The target is FucU, a protein of fucose metabolism.

Target sequence: MLKGIDPRLNADVLYALRAMGHGDMLILSDTNFPSDAIAQTTVHGELLRMENLTVAGAADAILSVMPLDTFVDDFAGRMEIVDDAATIPPVQQEVQDAIAATGETRSMVGIERFAFYDLAREAYAVIQTGERRFYGCIMLRKGVIGPDE

Starting binder, a helical miniprotein of 77 residues: SGEELVREWKREIREALEELKADPGSKEKLYALYDVVRVVKRELARAPGLSAELREEMERHIEETDDAITEVLLANQ

A model of the two together, with the target as the first chain:
Amino acid sequence: MLKGIDPRLNADVLYALRAMGHGDMLILSDTNFPSDAIAQTTVHGELLRMENLTVAGAADAILSVMPLDTFVDDFAGRMEIVDDAATIPPVQQEVQDAIAATGETRSMVGIERFAFYDLAREAYAVIQTGERRFYGCIMLRKGVIGPDE
Amino acid sequence: SGEELVREWKREIREALEELKADPGSKEKLYALYDVVRVVKRELARAPGLSAELREEMERHIEETDDAITEVLLANQ
């Protein structure tokens, strides 16, 4: 354990979060997403796990240490429901609430499901959570911490 | 060679960074730079036969690039 670090963040996740640069994308996935196969194509190259957490719980822990990008509109994204892009399911609203708890006022952008798979292949890393609800798949884009923070 | 590869990666990043510096408000230029850096990071992670010294040099350059991006964007706000 580390002073000032959320205990939900394991060593492998902490390593990846620290190694990410500005603008790098992190994927949080539910248990139905093909996380292992996609993780092999990412910069990190292997699957990270937070399997004891919901996707919102994982997002909350990650956002305790990782800043969100403030320079682009797709600072965070959600996987759209096929043929129902406008509906935000409860699992994604819980993540949006975790984002809002940081003081962020922007909403996650919607990403069409197949575009989400393509985006995930290009990400820095994939973290598989224990989220069992459908469409529990999220992208977070790392920002910066200014020198005066 | 490893040295030629590092030189080529640095050139690609430099060119994209100069494009952003010339137009700091351009989201198109920012996304292009994000993409160049991401591709270089992935290639670096998978580069066969790259010496540890050259790997460290390129990693340091990427960190310097992240700082430079931040400076450009904050100065433009």

The site on FucU includes Gly21 to Asp24, a loop running from Asp69 to Asp74, and a patch formed by Gln40 to Val43 and Arg121 to Tyr124. The binder faces it with its second and third helices. Every structure and effect reported here comes from a computer model's assessment of the interface, not from measurement. Each design is made from the current lead, the best one so far.

## Design 1: Glu3→Arg

Q: Binder Glu3, in helix 1, has no lasting contact with the target. What does Glu3→Arg do?

A: The predicted effect is neutral. Arg3 also stays clear of the target, which probably explains why reversing the charge matters little. The starting binder remains the current lead.

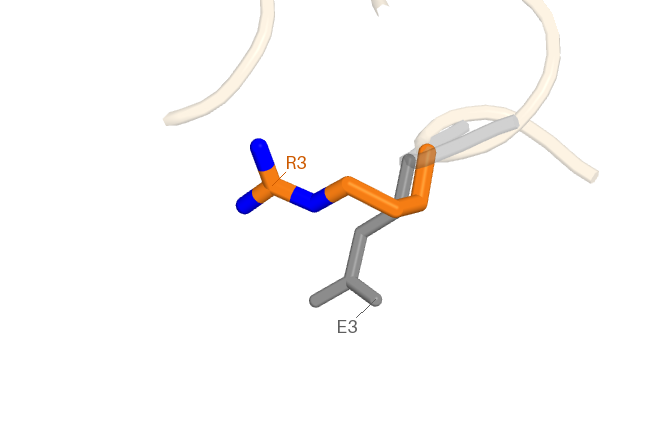
Glu3→Arg, with the old side chain gray and the new one orange; target residues, otherwise blue, are too distant to appear. The close-ups each come from a single predicted structure, whose polar contacts are dashed; only those that persist from model to model count as bonds in the text.

## Design 2: Arg38→Ile

Q: Binder Arg38, in helix 2, lies against target Glu122 and forms a salt bridge with it. How does Arg38→Ile fare?

A: It outperforms the starting binder in silico and becomes the current lead. Ile38 rests against target Val43 and Tyr124. Covering these largely nonpolar side chains may be worth more than the original charge pair.

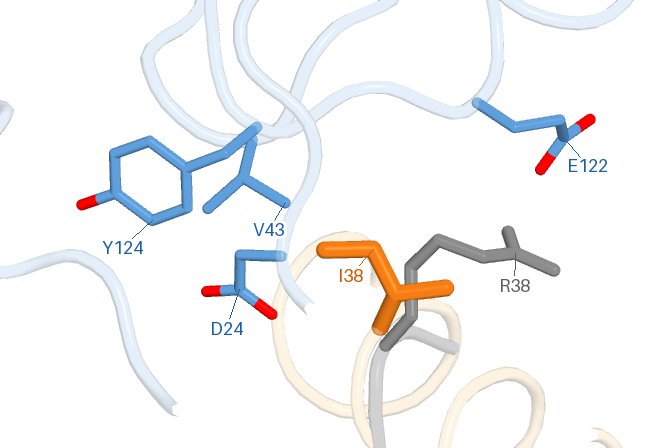
Arg38→Ile beside target Asp24, Val43, Glu122 and Tyr124.

## Design 3: Arg42→Lys

Q: In the current lead, binder Arg42 of helix 2 pairs with target Glu122. What follows from Arg42→Lys?

A: The prediction is about level, so the mutation is not kept. Lys42 retains the salt bridge, touches target Val43 and hydrogen-bonds to the backbone of Thr41 and Arg121. Binder Ile38 loses contact with target Tyr124, which may offset those gains.

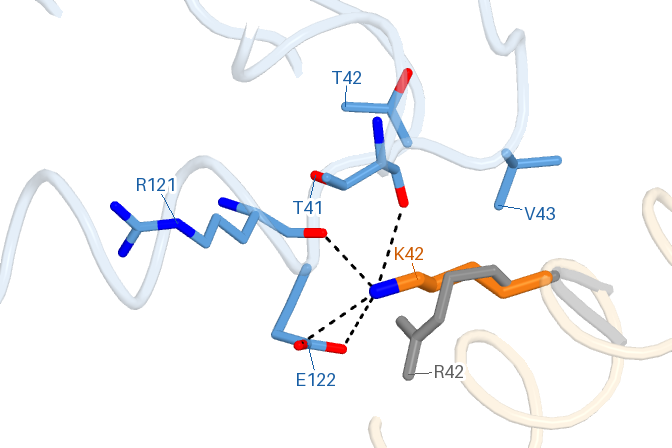
Arg42→Lys with target Thr41, Val43, Arg121 and Glu122.

## Design 4: Lys41→Met and Gln77→Asp

Q: Binder Lys41, in helix 2, forms a salt bridge with target Asp24 and touches Val43, while the binder's terminal Gln77 grazes target Phe71. What happens with Lys41→Met and Gln77→Asp together?

A: The predicted effect is strongly negative, and the binder cannot be placed reliably. Losing the salt bridge is a plausible cause, but the two mutations cannot be judged separately.

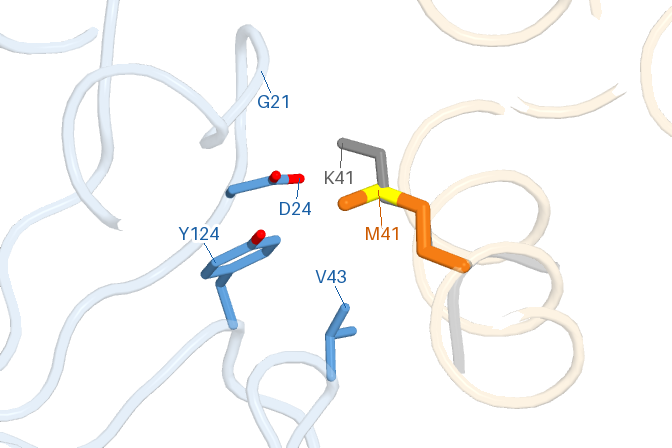
Lys41→Met, overlaid on the earlier pose, near target Gly21, Asp24, Val43 and Tyr124.

## Design 5: Ile38→Lys

Q: Binder Ile38 sits against target Val43 and Tyr124. How does Ile38→Lys compare?

A: It underperforms in silico, so isoleucine stays. Lys38 pairs with target Glu122, while binder Arg42 gives up that salt bridge and bonds to the backbone of target Thr41. As with arginine, a positive charge at position 38 seems less useful than nonpolar contact.

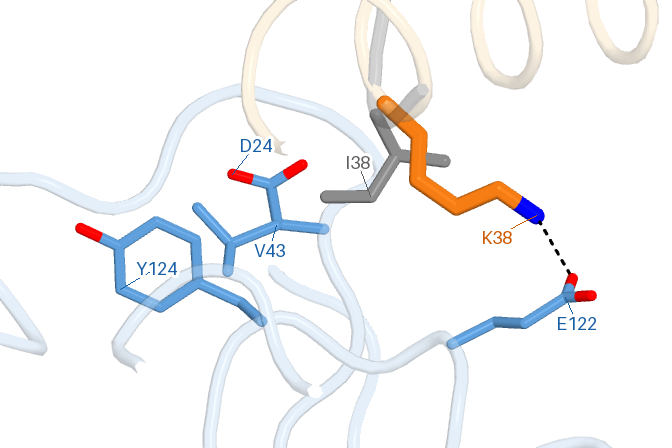
Ile38→Lys among target Asp24, Val43, Glu122 and Tyr124.

## Design 6: Lys27→Leu and Arg42→Lys

Q: On binder helix 2, Lys27 forms a salt bridge with target Asp73, and Arg42 forms one with target Glu122. What comes of combining Lys27→Leu and Arg42→Lys?

A: The predicted effect is positive, and both mutations enter the current lead. Leu27 leans on target Val72. Lys42 keeps the Glu122 bridge and again reaches target Val43 and the backbone of Thr41 and Arg121. Since Arg42→Lys alone is neutral, the gain probably comes from Leu27 or from the combination.

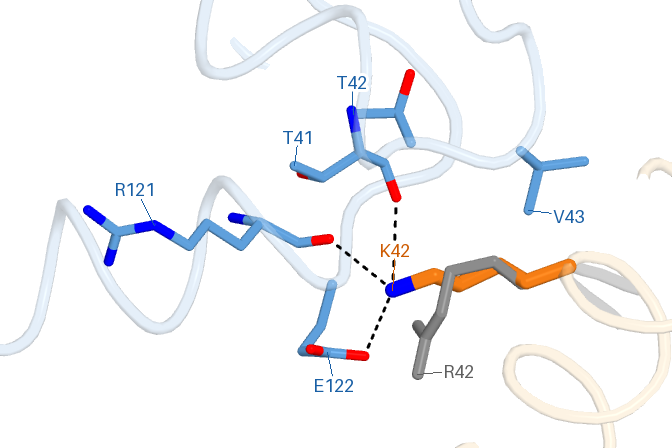
Arg42→Lys facing target Thr41, Val43, Arg121 and Glu122.

## Design 7: Asp66→Glu

Q: Binder Asp66, in helix 3, only brushes target Gly21 and His22. What does Asp66→Glu do?

A: The design underperforms badly in silico, with no dependable placement. The charge is unchanged, so the extra length may fit poorly, though such light contacts do not explain so large a loss.

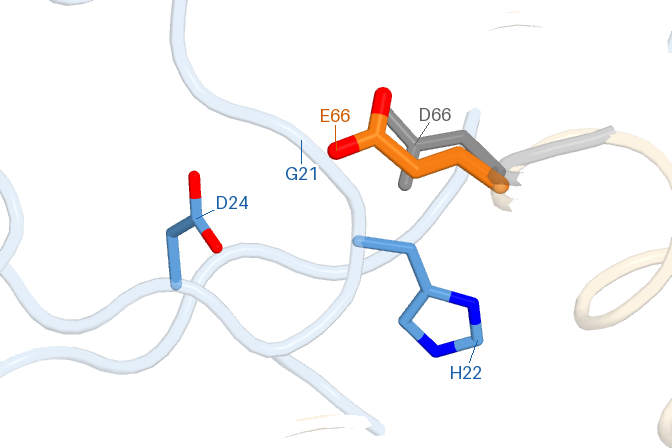
Asp66→Glu, overlaid on the earlier pose, near target Gly21, His22 and Asp24.

## Design 8: Leu73→Phe

Q: Binder Leu73, in helix 3, rests on target Phe71. How does Leu73→Phe turn out?

A: Its predicted effect is sharply negative, and the binder's position becomes uncertain. A larger, rigid ring may not fit where leucine does.

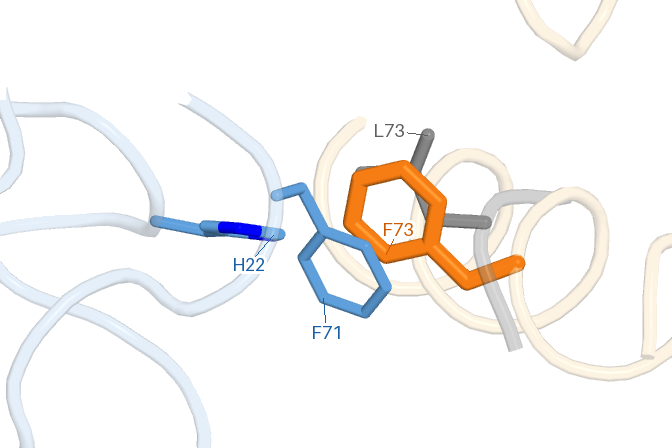
Leu73→Phe, overlaid on the earlier pose, beside target His22 and Phe71.

## Design 9: Tyr31→Phe

Q: Binder Tyr31, in helix 2, lies against target Val72 and Asp74 and hydrogen-bonds to the latter. What is the effect of Tyr31→Phe?

A: It greatly underperforms the current lead in silico, and no trustworthy arrangement emerges. Only the hydroxyl is removed, which suggests that its bond to Asp74 matters.

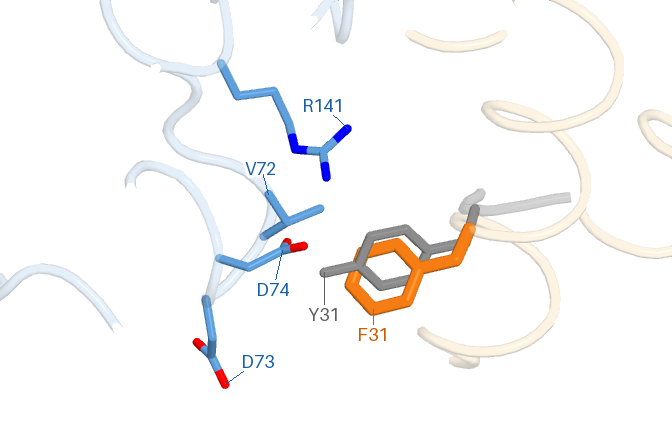
Tyr31→Phe with target Val72, Asp73, Asp74 and Arg141.

## Design 10: Tyr34→Ile

Q: Binder Tyr34, in helix 2, hydrogen-bonds to target His22 and Asp69 and sits against His22 and Gly23. What about Tyr34→Ile?

A: A large negative effect is predicted, with no reliable binding mode. Isoleucine lacks both the reach and the hydroxyl that this partly polar spot appears to need.

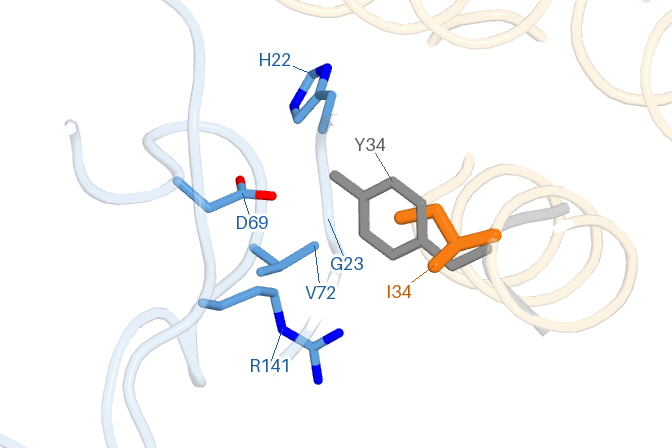
Tyr34→Ile, overlaid on the earlier pose, near target His22, Gly23 and Asp69.

## Design 11: Asp66→Gly

Q: Binder Asp66 skims target Gly21 and His22. What happens with Asp66→Gly?

A: This design underperforms by a wide margin in silico. The binder adopts a different pose, in which Gly66 has no consistent target contact. Glycine may loosen the helix, but glutamate also does poorly, hinting at a specific role for aspartate that the contacts do not reveal.

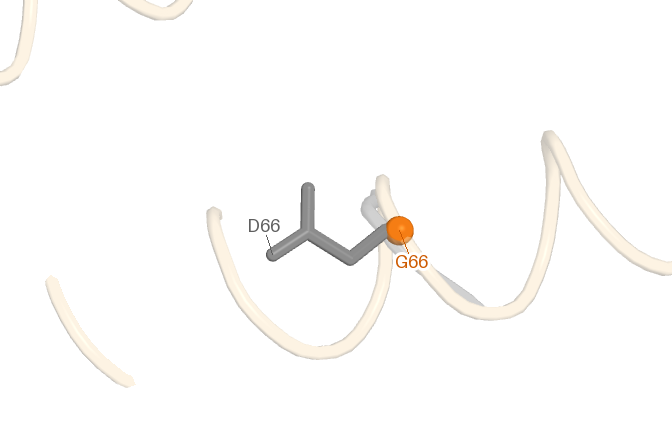
Asp66→Gly, with the old binder overlaid on the new pose and no target residue near enough to draw.

## Design 12: Leu27→Gln and Tyr31→Phe

Q: Binder Leu27 and Tyr31 both touch target Val72, and Tyr31 also bonds to target Asp74. How do Leu27→Gln and Tyr31→Phe fare together?

A: Their predicted effect is strongly negative. Gln27 touches Val72 and hydrogen-bonds to target Asp73, while Phe31 meets target Val72, Asp74 and Arg141. Binder Tyr34 gains contact with Arg141, and binder Asp66 bonds to the backbone of target His22. The lost hydrogen bond to Asp74 may outweigh all this, consistent with Tyr31→Phe alone; Gln27's own effect is unclear.

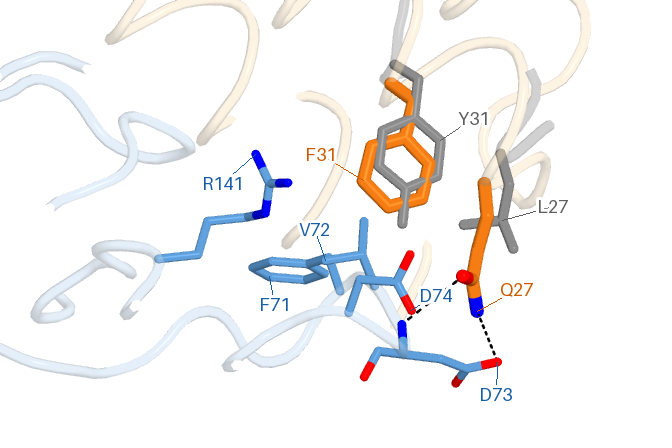
Leu27→Gln and Tyr31→Phe with target Val72, Asp73, Asp74 and Arg141.

## Design 13: Gln77→Leu

Q: In the current lead, the binder's last residue, Gln77, lies on target Phe71. What does Gln77→Leu bring?

A: It underperforms heavily in silico. The pose shifts, and Leu77 finds no stable partner. Leucine would ordinarily suit an aromatic neighbor, so the cause is unclear.

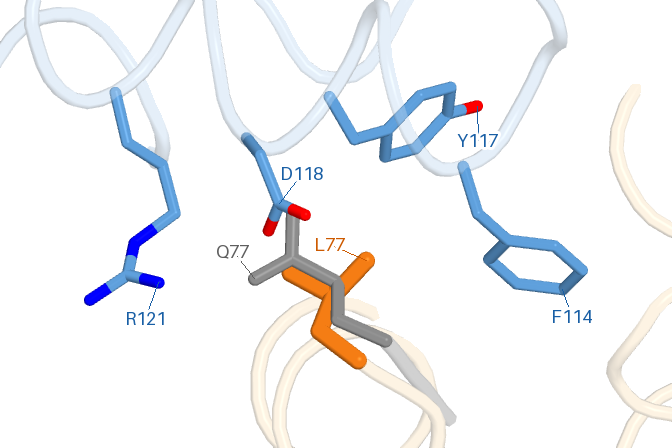
Gln77→Leu, with the old binder overlaid on the new pose, near target Phe114, Tyr117, Asp118 and Arg121.

## Design 14: Lys42→Ile

Q: Binder Lys42 pairs with target Glu122, touches Val43 and bonds to the backbone of Thr41 and Arg121. How does Lys42→Ile compare?

A: The predicted effect is very negative, leaving the placement in doubt. Isoleucine's side chain makes neither salt bridges nor hydrogen bonds. Lysine and arginine are both tolerated, so positive charge seems important here.

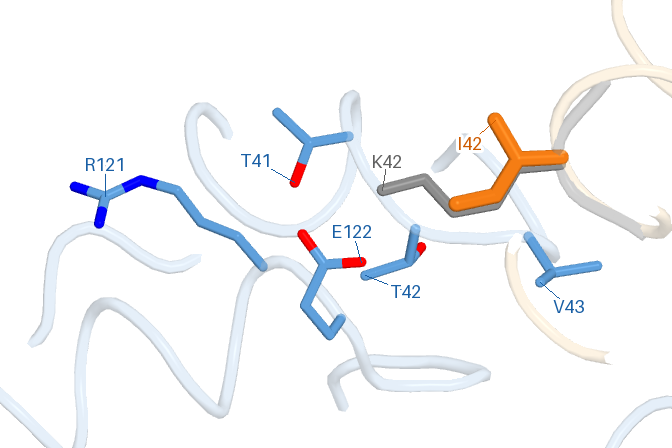
Lys42→Ile, overlaid on the earlier pose, near target Thr41, Val43, Arg121 and Glu122.

## Design 15: Leu27→Val

Q: Binder Leu27 contacts target Val72. What results from Leu27→Val?

A: The design underperforms severely in silico and has no convincing pose. Valine is shorter and less suited to a helix than either leucine or the original lysine, which may explain the loss.

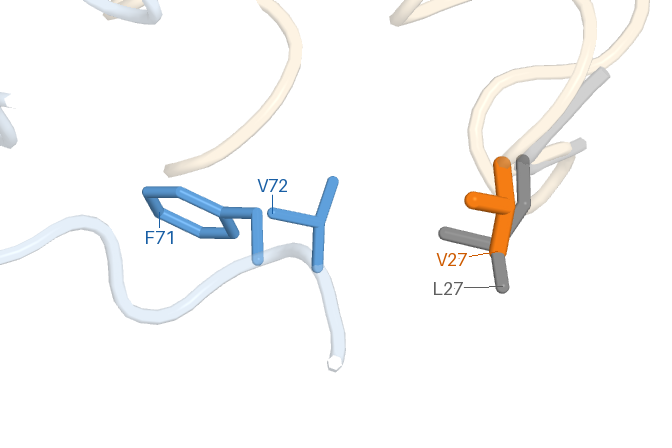
Leu27→Val, overlaid on the earlier pose, beside target Phe71 and Val72.

## Design 16: Tyr34→Asp

Q: Binder Tyr34 bonds to target His22 and Asp69 and touches Gly23. What does Tyr34→Asp do?

A: The predicted effect is large and negative, and the binder cannot be positioned with confidence. Like isoleucine, aspartate lacks the ring's reach, and target Asp69 may also repel it.

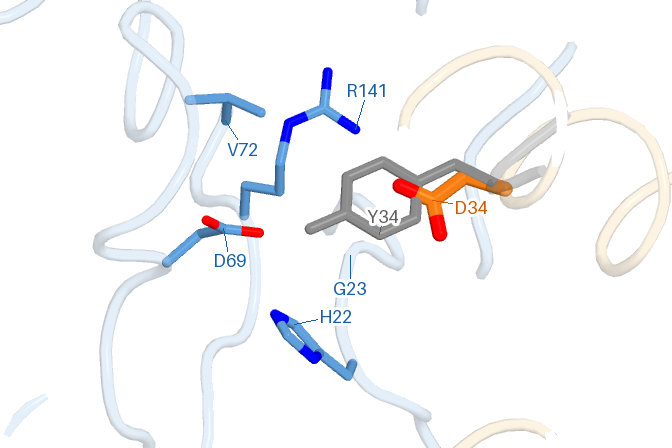
Tyr34→Asp, overlaid on the earlier pose, near target His22, Gly23 and Asp69.

## Design 17: Ile69→Lys

Q: Binder Ile69, in helix 3, makes only glancing contact with target His22. How does Ile69→Lys fare?

A: It outperforms the current lead in silico and is kept. Lys69 lies along His22 and hydrogen-bonds to its backbone, probably helped by its longer chain and terminal amine. Binder Tyr34 now leans on target Val72 and Arg141 instead of His22, while keeping its hydrogen bonds.

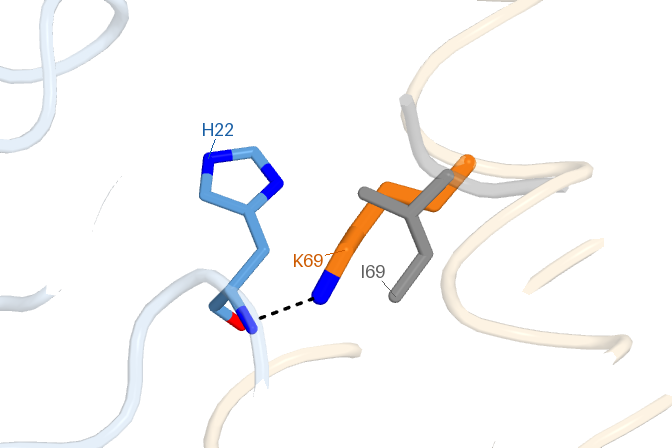
Ile69→Lys beside target His22.

## The final design

The best design carries Lys27→Leu, Arg38→Ile, Arg42→Lys and Ile69→Lys. It far outperforms the starting binder in silico, and its interface is predicted with confidence.

Final sequence: SGEELVREWKREIREALEELKADPGSLEKLYALYDVVIVVKKELARAPGLSAELREEMERHIEETDDAKTEVLLANQ

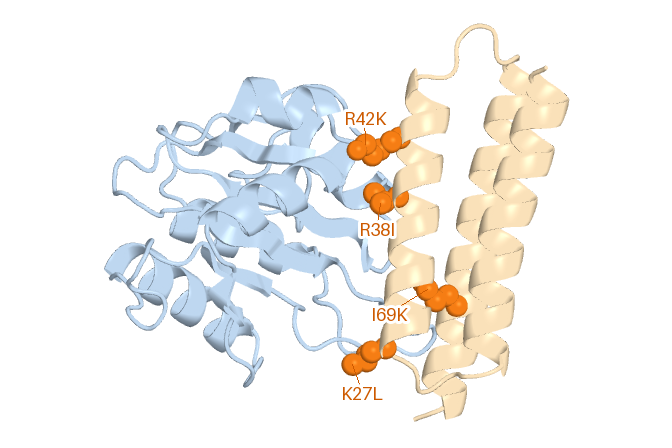
The final complex, with the target pale blue, the binder pale orange and the mutated side chains as orange spheres.

## What FucU wants from a binder

On binder helix 2, the predictions favor tyrosines at positions 31 and 34, the first bonding to target Asp74 and the second to His22 and Asp69. They favor nonpolar isoleucine at 38, against target Val43, and a positive side chain at 42, toward target Glu122. Leucine is favored at 27 alongside Lys42, although its contact with target Val72 is not a steady part of the final interface. The binder also retains Lys41, paired with target Asp24, and Arg46, bonded to the backbone of target Gln40 and Thr42.

On helix 3 and the tail, the predictions favor lysine at 69, reaching target His22, and aspartate at 66, with binder Leu73, Leu74 and Gln77 gathered around target Phe71.

They disfavor removing the hydroxyl at binder position 31 or the ring at 34, placing a positive charge at 38, and putting isoleucine at 42. Even mild-looking swaps, such as valine at 27, glutamate at 66, phenylalanine at 73 or leucine at 77, bring large predicted losses.